# Minibinder mutations against peptidoglycan endopeptidase

Target, peptidoglycan endopeptidase: MLDKYRSARYKSGGRGERVGGIRLFDCYGLVRAVRAEQYGLPTLPTYAGVPTDNPRRVNVALREVRQGLQPCGVQSGAMVLCWTGELALHCGVVVPLNGLLGVLECTVDAGVRWQSVRSFTAEFSNVEYFT

Starting binder: MSKGKEVKTGKELVDALKENIDKLPKSVRRILKQYGENKDLKELLDEIIEKKGKAFLRKFAEYLNKKVPEKGFDWKEVLLN

Structure prediction before any mutation:
């Protein structure tokens, strides 16, 4: 499962399009793709034209997505909304690896990576989970 | 020398964070790397500071102190004087 995303690259505004056989995602694009492709969840709004290099638009978009989802605990397929102070500027998705729940995310500097929930959440002011 | 720096703007907040980048948690450093030169971030922070003022800054300083504790350094001194 995670092997499908491991080679993807970060691109602001990326929603899973392929360039030269490589998928392109930003933080939200990865969450949207994994939820739909791996968990059959209703497809999140695309927010086409909202690149992650514009923090005002990202903050608005993630807050709007949050309002349309159901709060939940740590469970597979949940979107993880990451707060830095009062700004929502990053997200990930809960997926299992080797029987342990963690967060799959796509960042500018690391591309696609997975961390345990504990390691991931230690980096932020607060995180919230939505299904 | 620093002139008593009660942070009043988003630019001043971003500048204060950058000046003390080695005392920030990884998530905040990543935000500065990605958005630190972006005027929209500074404007968003302007809006929050205008609406919530010192209450926001105090809470953020306490968060920063908790995530990267350092003896003799206090983010409240940096952000609120």
């Amino acid at each position: 499962m995670l092997d499908k995303y491991r080679s993807a690259r970060y691109k602001s505004g990326g929603r899973g399009e392929r360039v030269g056989g490589i998928r392109l995602f930003d933080c939200y694009g990865l969450v949207r793709a994994v939820r739909a492709e791996q968990y059959g969840l209703p497809t999140l709004p695309t927010y086409a034209g909202v690149p992650t290099d514009n923090p005002r638009r990202v903050n608005v978009a993630l807050r709007e997505v949050r309002q349309g989802l159901q709060p939940c605990g740590v469970q597979s397929g949940a979107m993880v909304l990451c707060w830095t102070g009062e700004l929502a500027l990053h997200c990930g998705v809960v997926v299992p690896l080797n029987g342990l729940l963690g967060v799959l995310e796509c960042t500018v500097d690391a591309g696609v990576r997975w961390q345990s929930v504990r390691s991931f959440t230690a980096e932020f002011s607060n995180v919230e989970y939505f299904t | 020398m620093s002139k008593g720096k009660e942070v009043k703007t988003g630019k001043e907040l971003v500048d204060a964070l950058k000046e003390n980048i080695d005392k920030l948690p990884k998530s905040v450093r990543r935000i500065l790397k990605q958005y630190g030169e972006n005027k929209d971030l500074k404007e968003l922070l302007d809006e929050i500071i205008e609406k919530k003022g010192k209450a926001f800054l105090r809470k953020f300083a306490e968060y920063l102190n908790k995530k990267v504790p350092e003896k003799g350094f206090d983010w409240k001194e940096v952000l609120l004087n």

All structures and outcomes here are a model's predictions, plausible but not confirmed by measurement.

Step 1. With R30->W and E43->D, the binder ranks worse than the starting design, which remains the reference. W30 still lies against target T107 and adds target H90, but cannot keep arginine's salt bridge to target E123. The shorter D43 loses the bridge to target R56. Either missing charge pair could account for the decline.

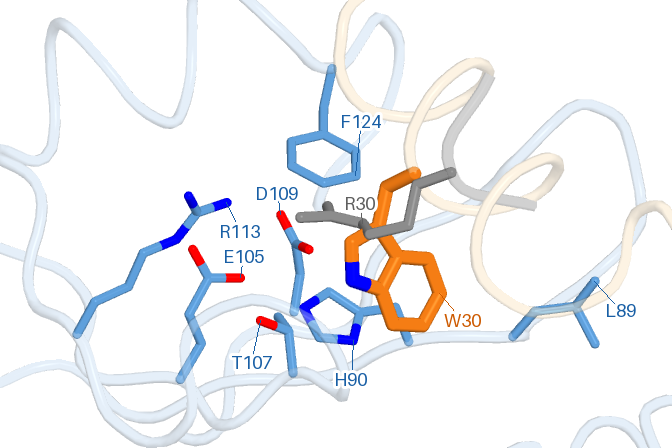
R30->W near target T107, D109 and R113, with the old side chain gray, the new one orange and target residues blue. Each close-up shows one of several predicted models, with close polar atoms joined by dashes; only those that persist from model to model count as bonds in the text.

Step 2. Y63->W leaves the ranking about the same and is not kept. The larger ring extends the contact from target S125 to T84 and F124, while binder F60 loses target G85, perhaps cancelling the gain.

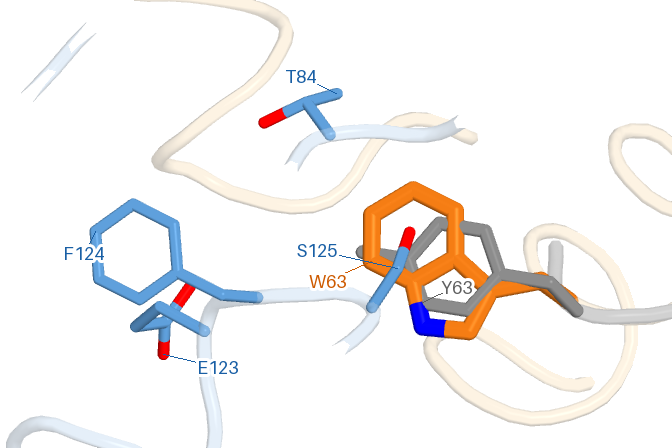
Y63->W beside target T84, F124 and S125.

Step 3. R30->D with K52->Q is expected to be a far weaker binder. The model cannot place it reliably, so its contacts are unknown. In the reference, R30 pairs with target E123 and K52 with target E86; removing both positive charges and adding an acid probably suits these glutamates poorly.

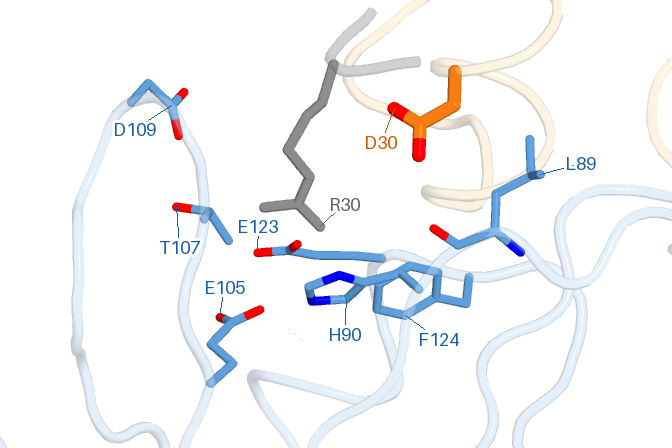
R30->D overlaid on the reference pose, near target E105, D109 and E123.

Step 4. L44->N and E47->W together rank far worse, again without a dependable pose. The likely costs are the replacement of a hydrophobic partner for target L87 by a polar amide, and the loss of the acid that pairs with target R56.

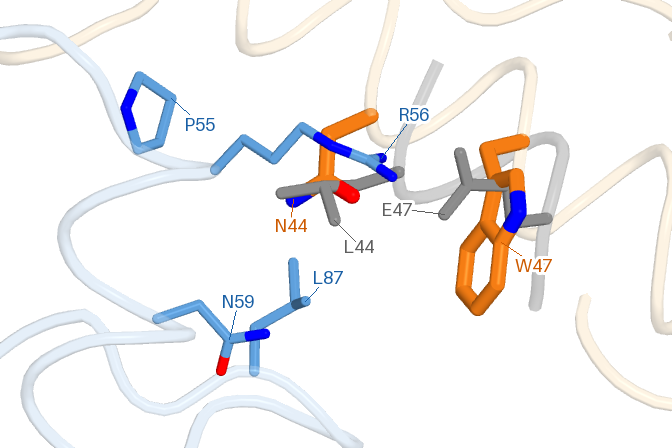
L44->N and E47->W with target P55, R56, N59 and L87.

Step 5. K67->L makes little difference to the ranking, and the reference stands. Lysine's hydrogen bond to the backbone of target A122 gives way to glancing contact with that loop, suggesting the bond is dispensable here.

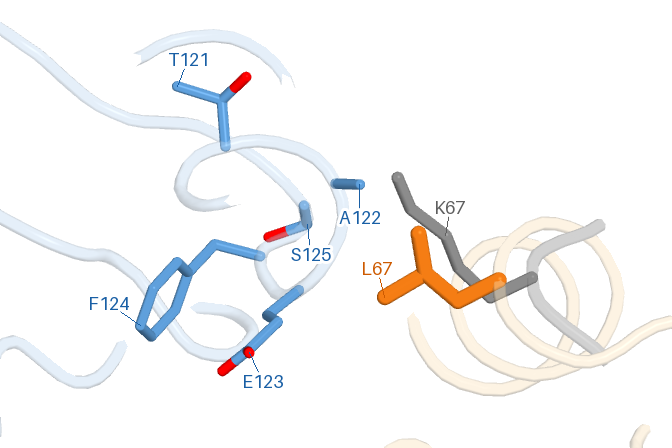
K67->L alongside target T121 through S125.

Step 6. Y35->F plus E62->K ranks level with the reference and is set aside. F35 loses the hydrogen bond to the backbone of target T52 but still covers target T52, D53, P55 and L89, so the ring seems to matter more than the hydroxyl. Binder position 62 has no lasting target contact in either form.

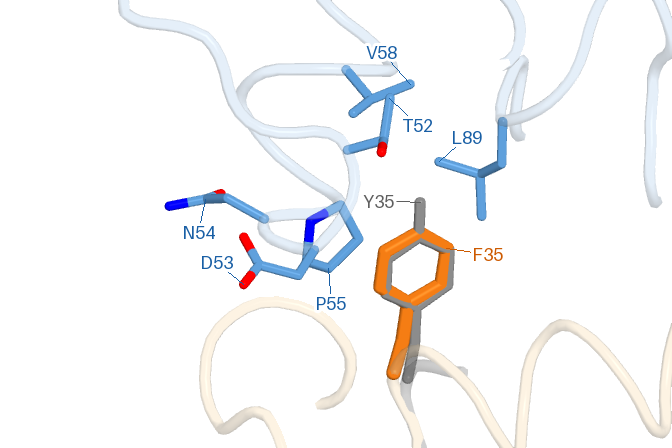
Y35->F among target T52, D53, P55 and L89.

Step 7. After N38->D and I48->M, predicted binding is about unchanged, and neither is kept. D38 gives up a hydrogen bond to the backbone of target D53, and M48 retains target L87 but not E86. New salt bridges from binder R30 to target D109 and from binder K59 to target E86 may compensate.

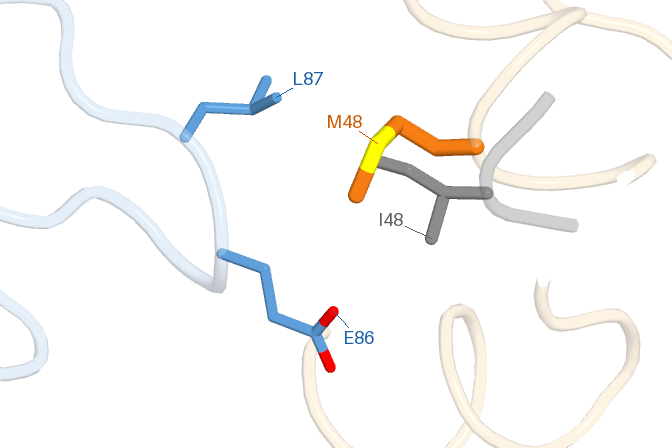
I48->M next to target E86 and L87.

Step 8. F56->Y is expected to be a stronger binder and becomes the reference. The ring still rests on target E86, and tyrosine now also contacts target G85 and hydrogen-bonds to its backbone. A hydroxyl that satisfies a loop backbone group is a plausible source of the gain, although this bond does not persist in all later models.

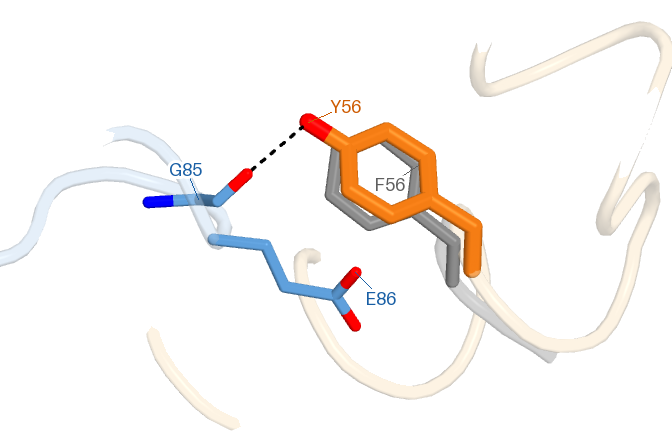
F56->Y next to target G85 and E86.

Step 9. S27->A with Y35->W ranks better, and both mutations are carried forward. A27 fits against target E123 and F124, where the reference's serine meets only F124. W35 sets a broader ring against target D53, P55 and L89, though this model lacks tyrosine's hydrogen bond to target T52. Binder R30 also trades a salt bridge to target E105 for one to D109. Improved nonpolar fit may be responsible, but the two mutations cannot be credited separately.

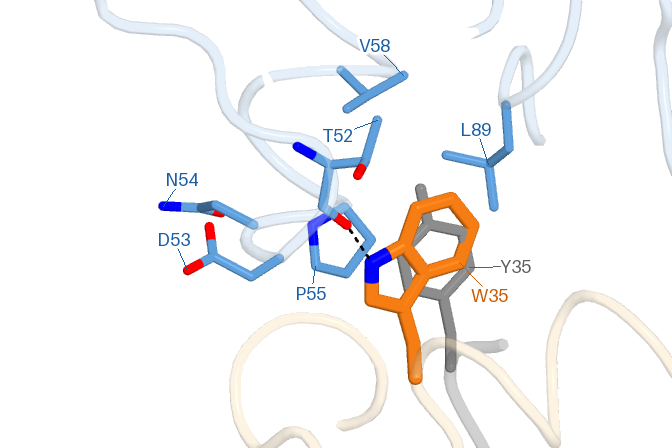
Y35->W among target T52, D53, P55 and L89.

Step 10. Adding N38->S and E77->K gives a design that ranks better and takes over as the reference. S38 only grazes target D53 and P55, losing asparagine's hydrogen bond to the D53 backbone, and binder position 77 has no stable target contact before or after. The contacts do not explain the gain.

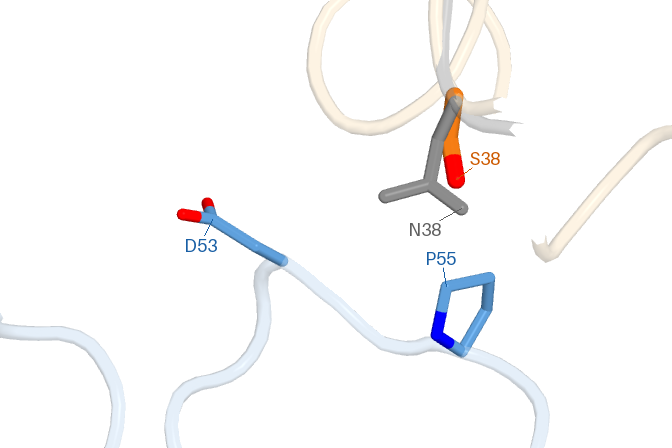
N38->S near target D53 and P55.

Step 11. R30->Y is expected to be a far weaker binder. Like tryptophan in step 1, tyrosine lies against target H90 and T107, but the salt bridges to target D109 and E123 are gone, and binder A27 loses its hold on E123. This single mutation suggests that ring packing cannot replace positive charge at this acidic patch.

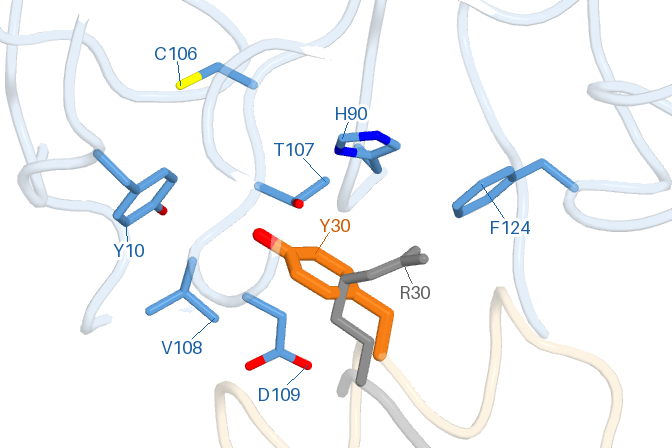
R30->Y near target H90, T107 and D109.

Step 12. D40->H and L44->I rank about even with the reference, which stays. H40 meets target N54 and P55 as aspartate does, and I44 keeps target L87 while adding R56. Unlike the asparagine of step 4, isoleucine preserves the hydrophobic character of this position, which may be why it is tolerated.

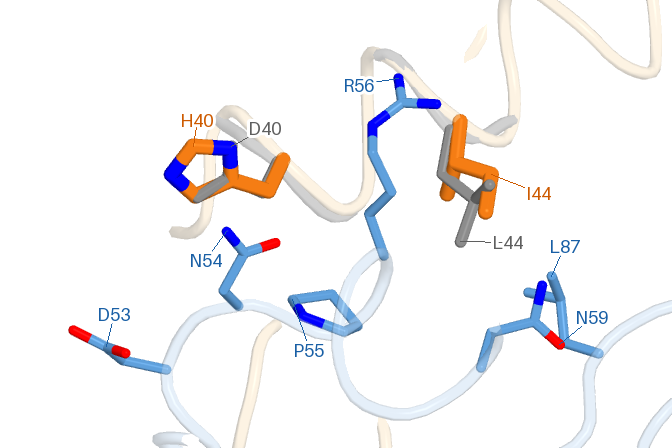
D40->H and L44->I with target N54, P55, R56 and L87.

Step 13. Combining A27->H and K52->H ranks far worse, and no trustworthy pose emerges. Histidine may crowd the spot where alanine meets target E123 and F124. Being mostly neutral, it is also a poor substitute for lysine in the salt bridge to target E86.

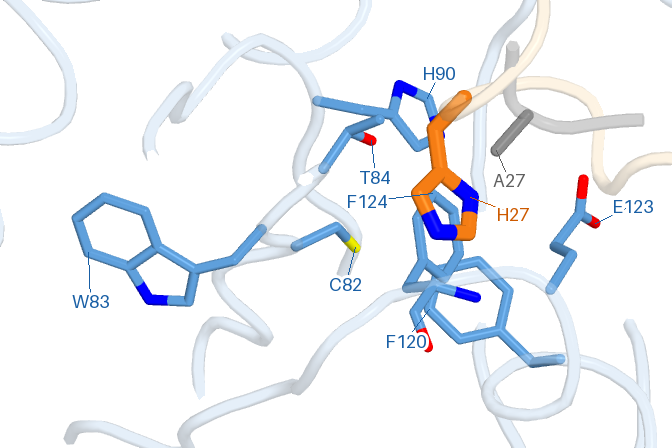
A27->H overlaid on the reference pose, near target T84, E123 and F124.

Step 14. K26->P with A27->H is expected to be a weaker binder. P26 removes a positive charge near target R113, and H27 contacts target T84 and F124 and hydrogen-bonds to the E123 backbone. However, binder Y63 loses target T84, and binder K67 loses its bond to target F124. Histidine may displace these neighbours, or proline may disturb the helix. Since H27 can be placed here, K52->H may have contributed to the larger drop in step 13.

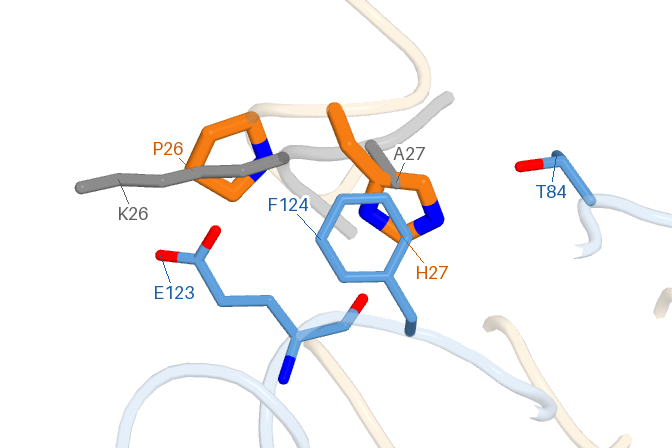
K26->P and A27->H with target T84, E123 and F124.

Step 15. The pair A27->R and K67->Y ranks far worse, leaving the pose uncertain. Arginine is probably too long for alanine's site, and tyrosine may not reproduce lysine's hydrogen bonds to the backbone of target A122 and F124. The neutral result of step 5 points toward position 27, though it involved another substitution and reference.

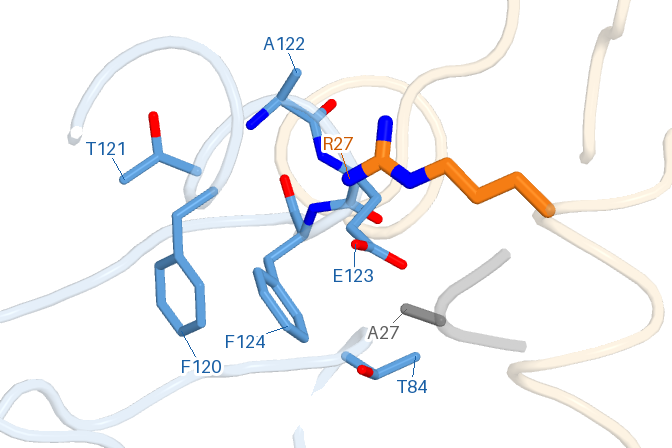
A27->R overlaid on the reference pose, near target T84, E123 and F124.

Step 16. L45->I ranks much the same and is not adopted. Both side chains merely brush target L87, so the altered branching probably has little to act on.

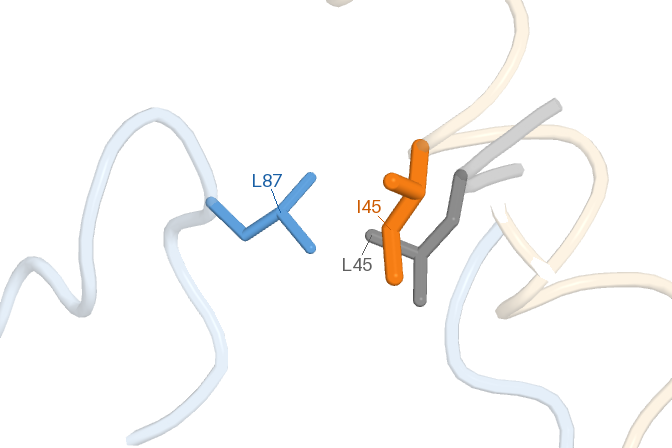
L45->I beside target L87.

Step 17. A27->S and W35->Y, which undo step 9, are expected to give a far weaker binder. Both positions keep the same target partners, while binder D40 loses target N54 and binder Y63 loses target T84, with a few gains elsewhere. These shifts hardly explain the size of the drop, but the result again favors A27 and W35 as a pair.

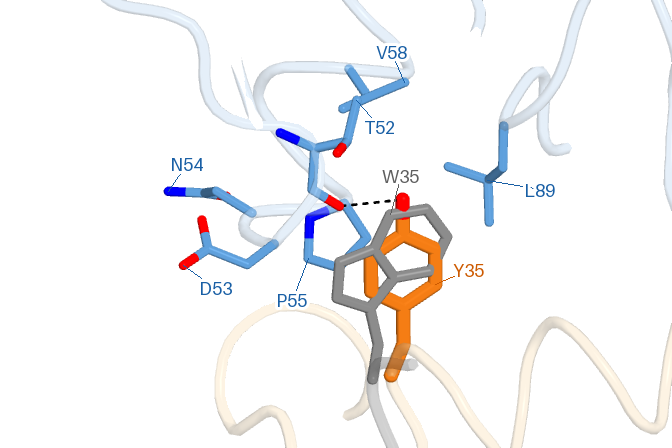
W35->Y among target T52, D53, P55 and L89.

The best design is the reference from step 10, carrying S27->A, Y35->W, N38->S, F56->Y and E77->K. It ranks far better than the start, and its interface is predicted with confidence.

Final binder: MSKGKEVKTGKELVDALKENIDKLPKAVRRILKQWGESKDLKELLDEIIEKKGKAYLRKFAEYLNKKVPEKGFDWKKVLLN

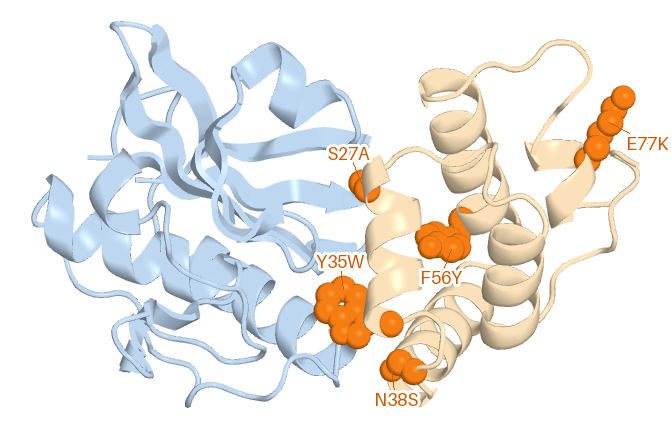
The final complex, with the target pale blue, the binder pale orange and side chains that differ from the start as orange spheres.

The predictions favor a binder whose second helix presents a small alanine at 27 to target E123 and F124, arginine at 30 to target D109 and E123, and tryptophan at 35 to target P55 and L89. Between them, binder I31 rests on target T84 and L89. On the third helix, they favor aliphatic side chains at 44 and 48 against target L87, flanked by E47 pairing with target R56 and K52 with target E86, although these two charges are tested only in double mutations. Tyrosine is preferred to phenylalanine at 56, beside target G85 and E86, and S38 with K77 helps for reasons that remain unclear. The changes to avoid are aromatic or acidic residues at 30 and, on the evidence of paired mutations, bulk at 27, a polar residue at 44 and loss of the flanking salt bridges.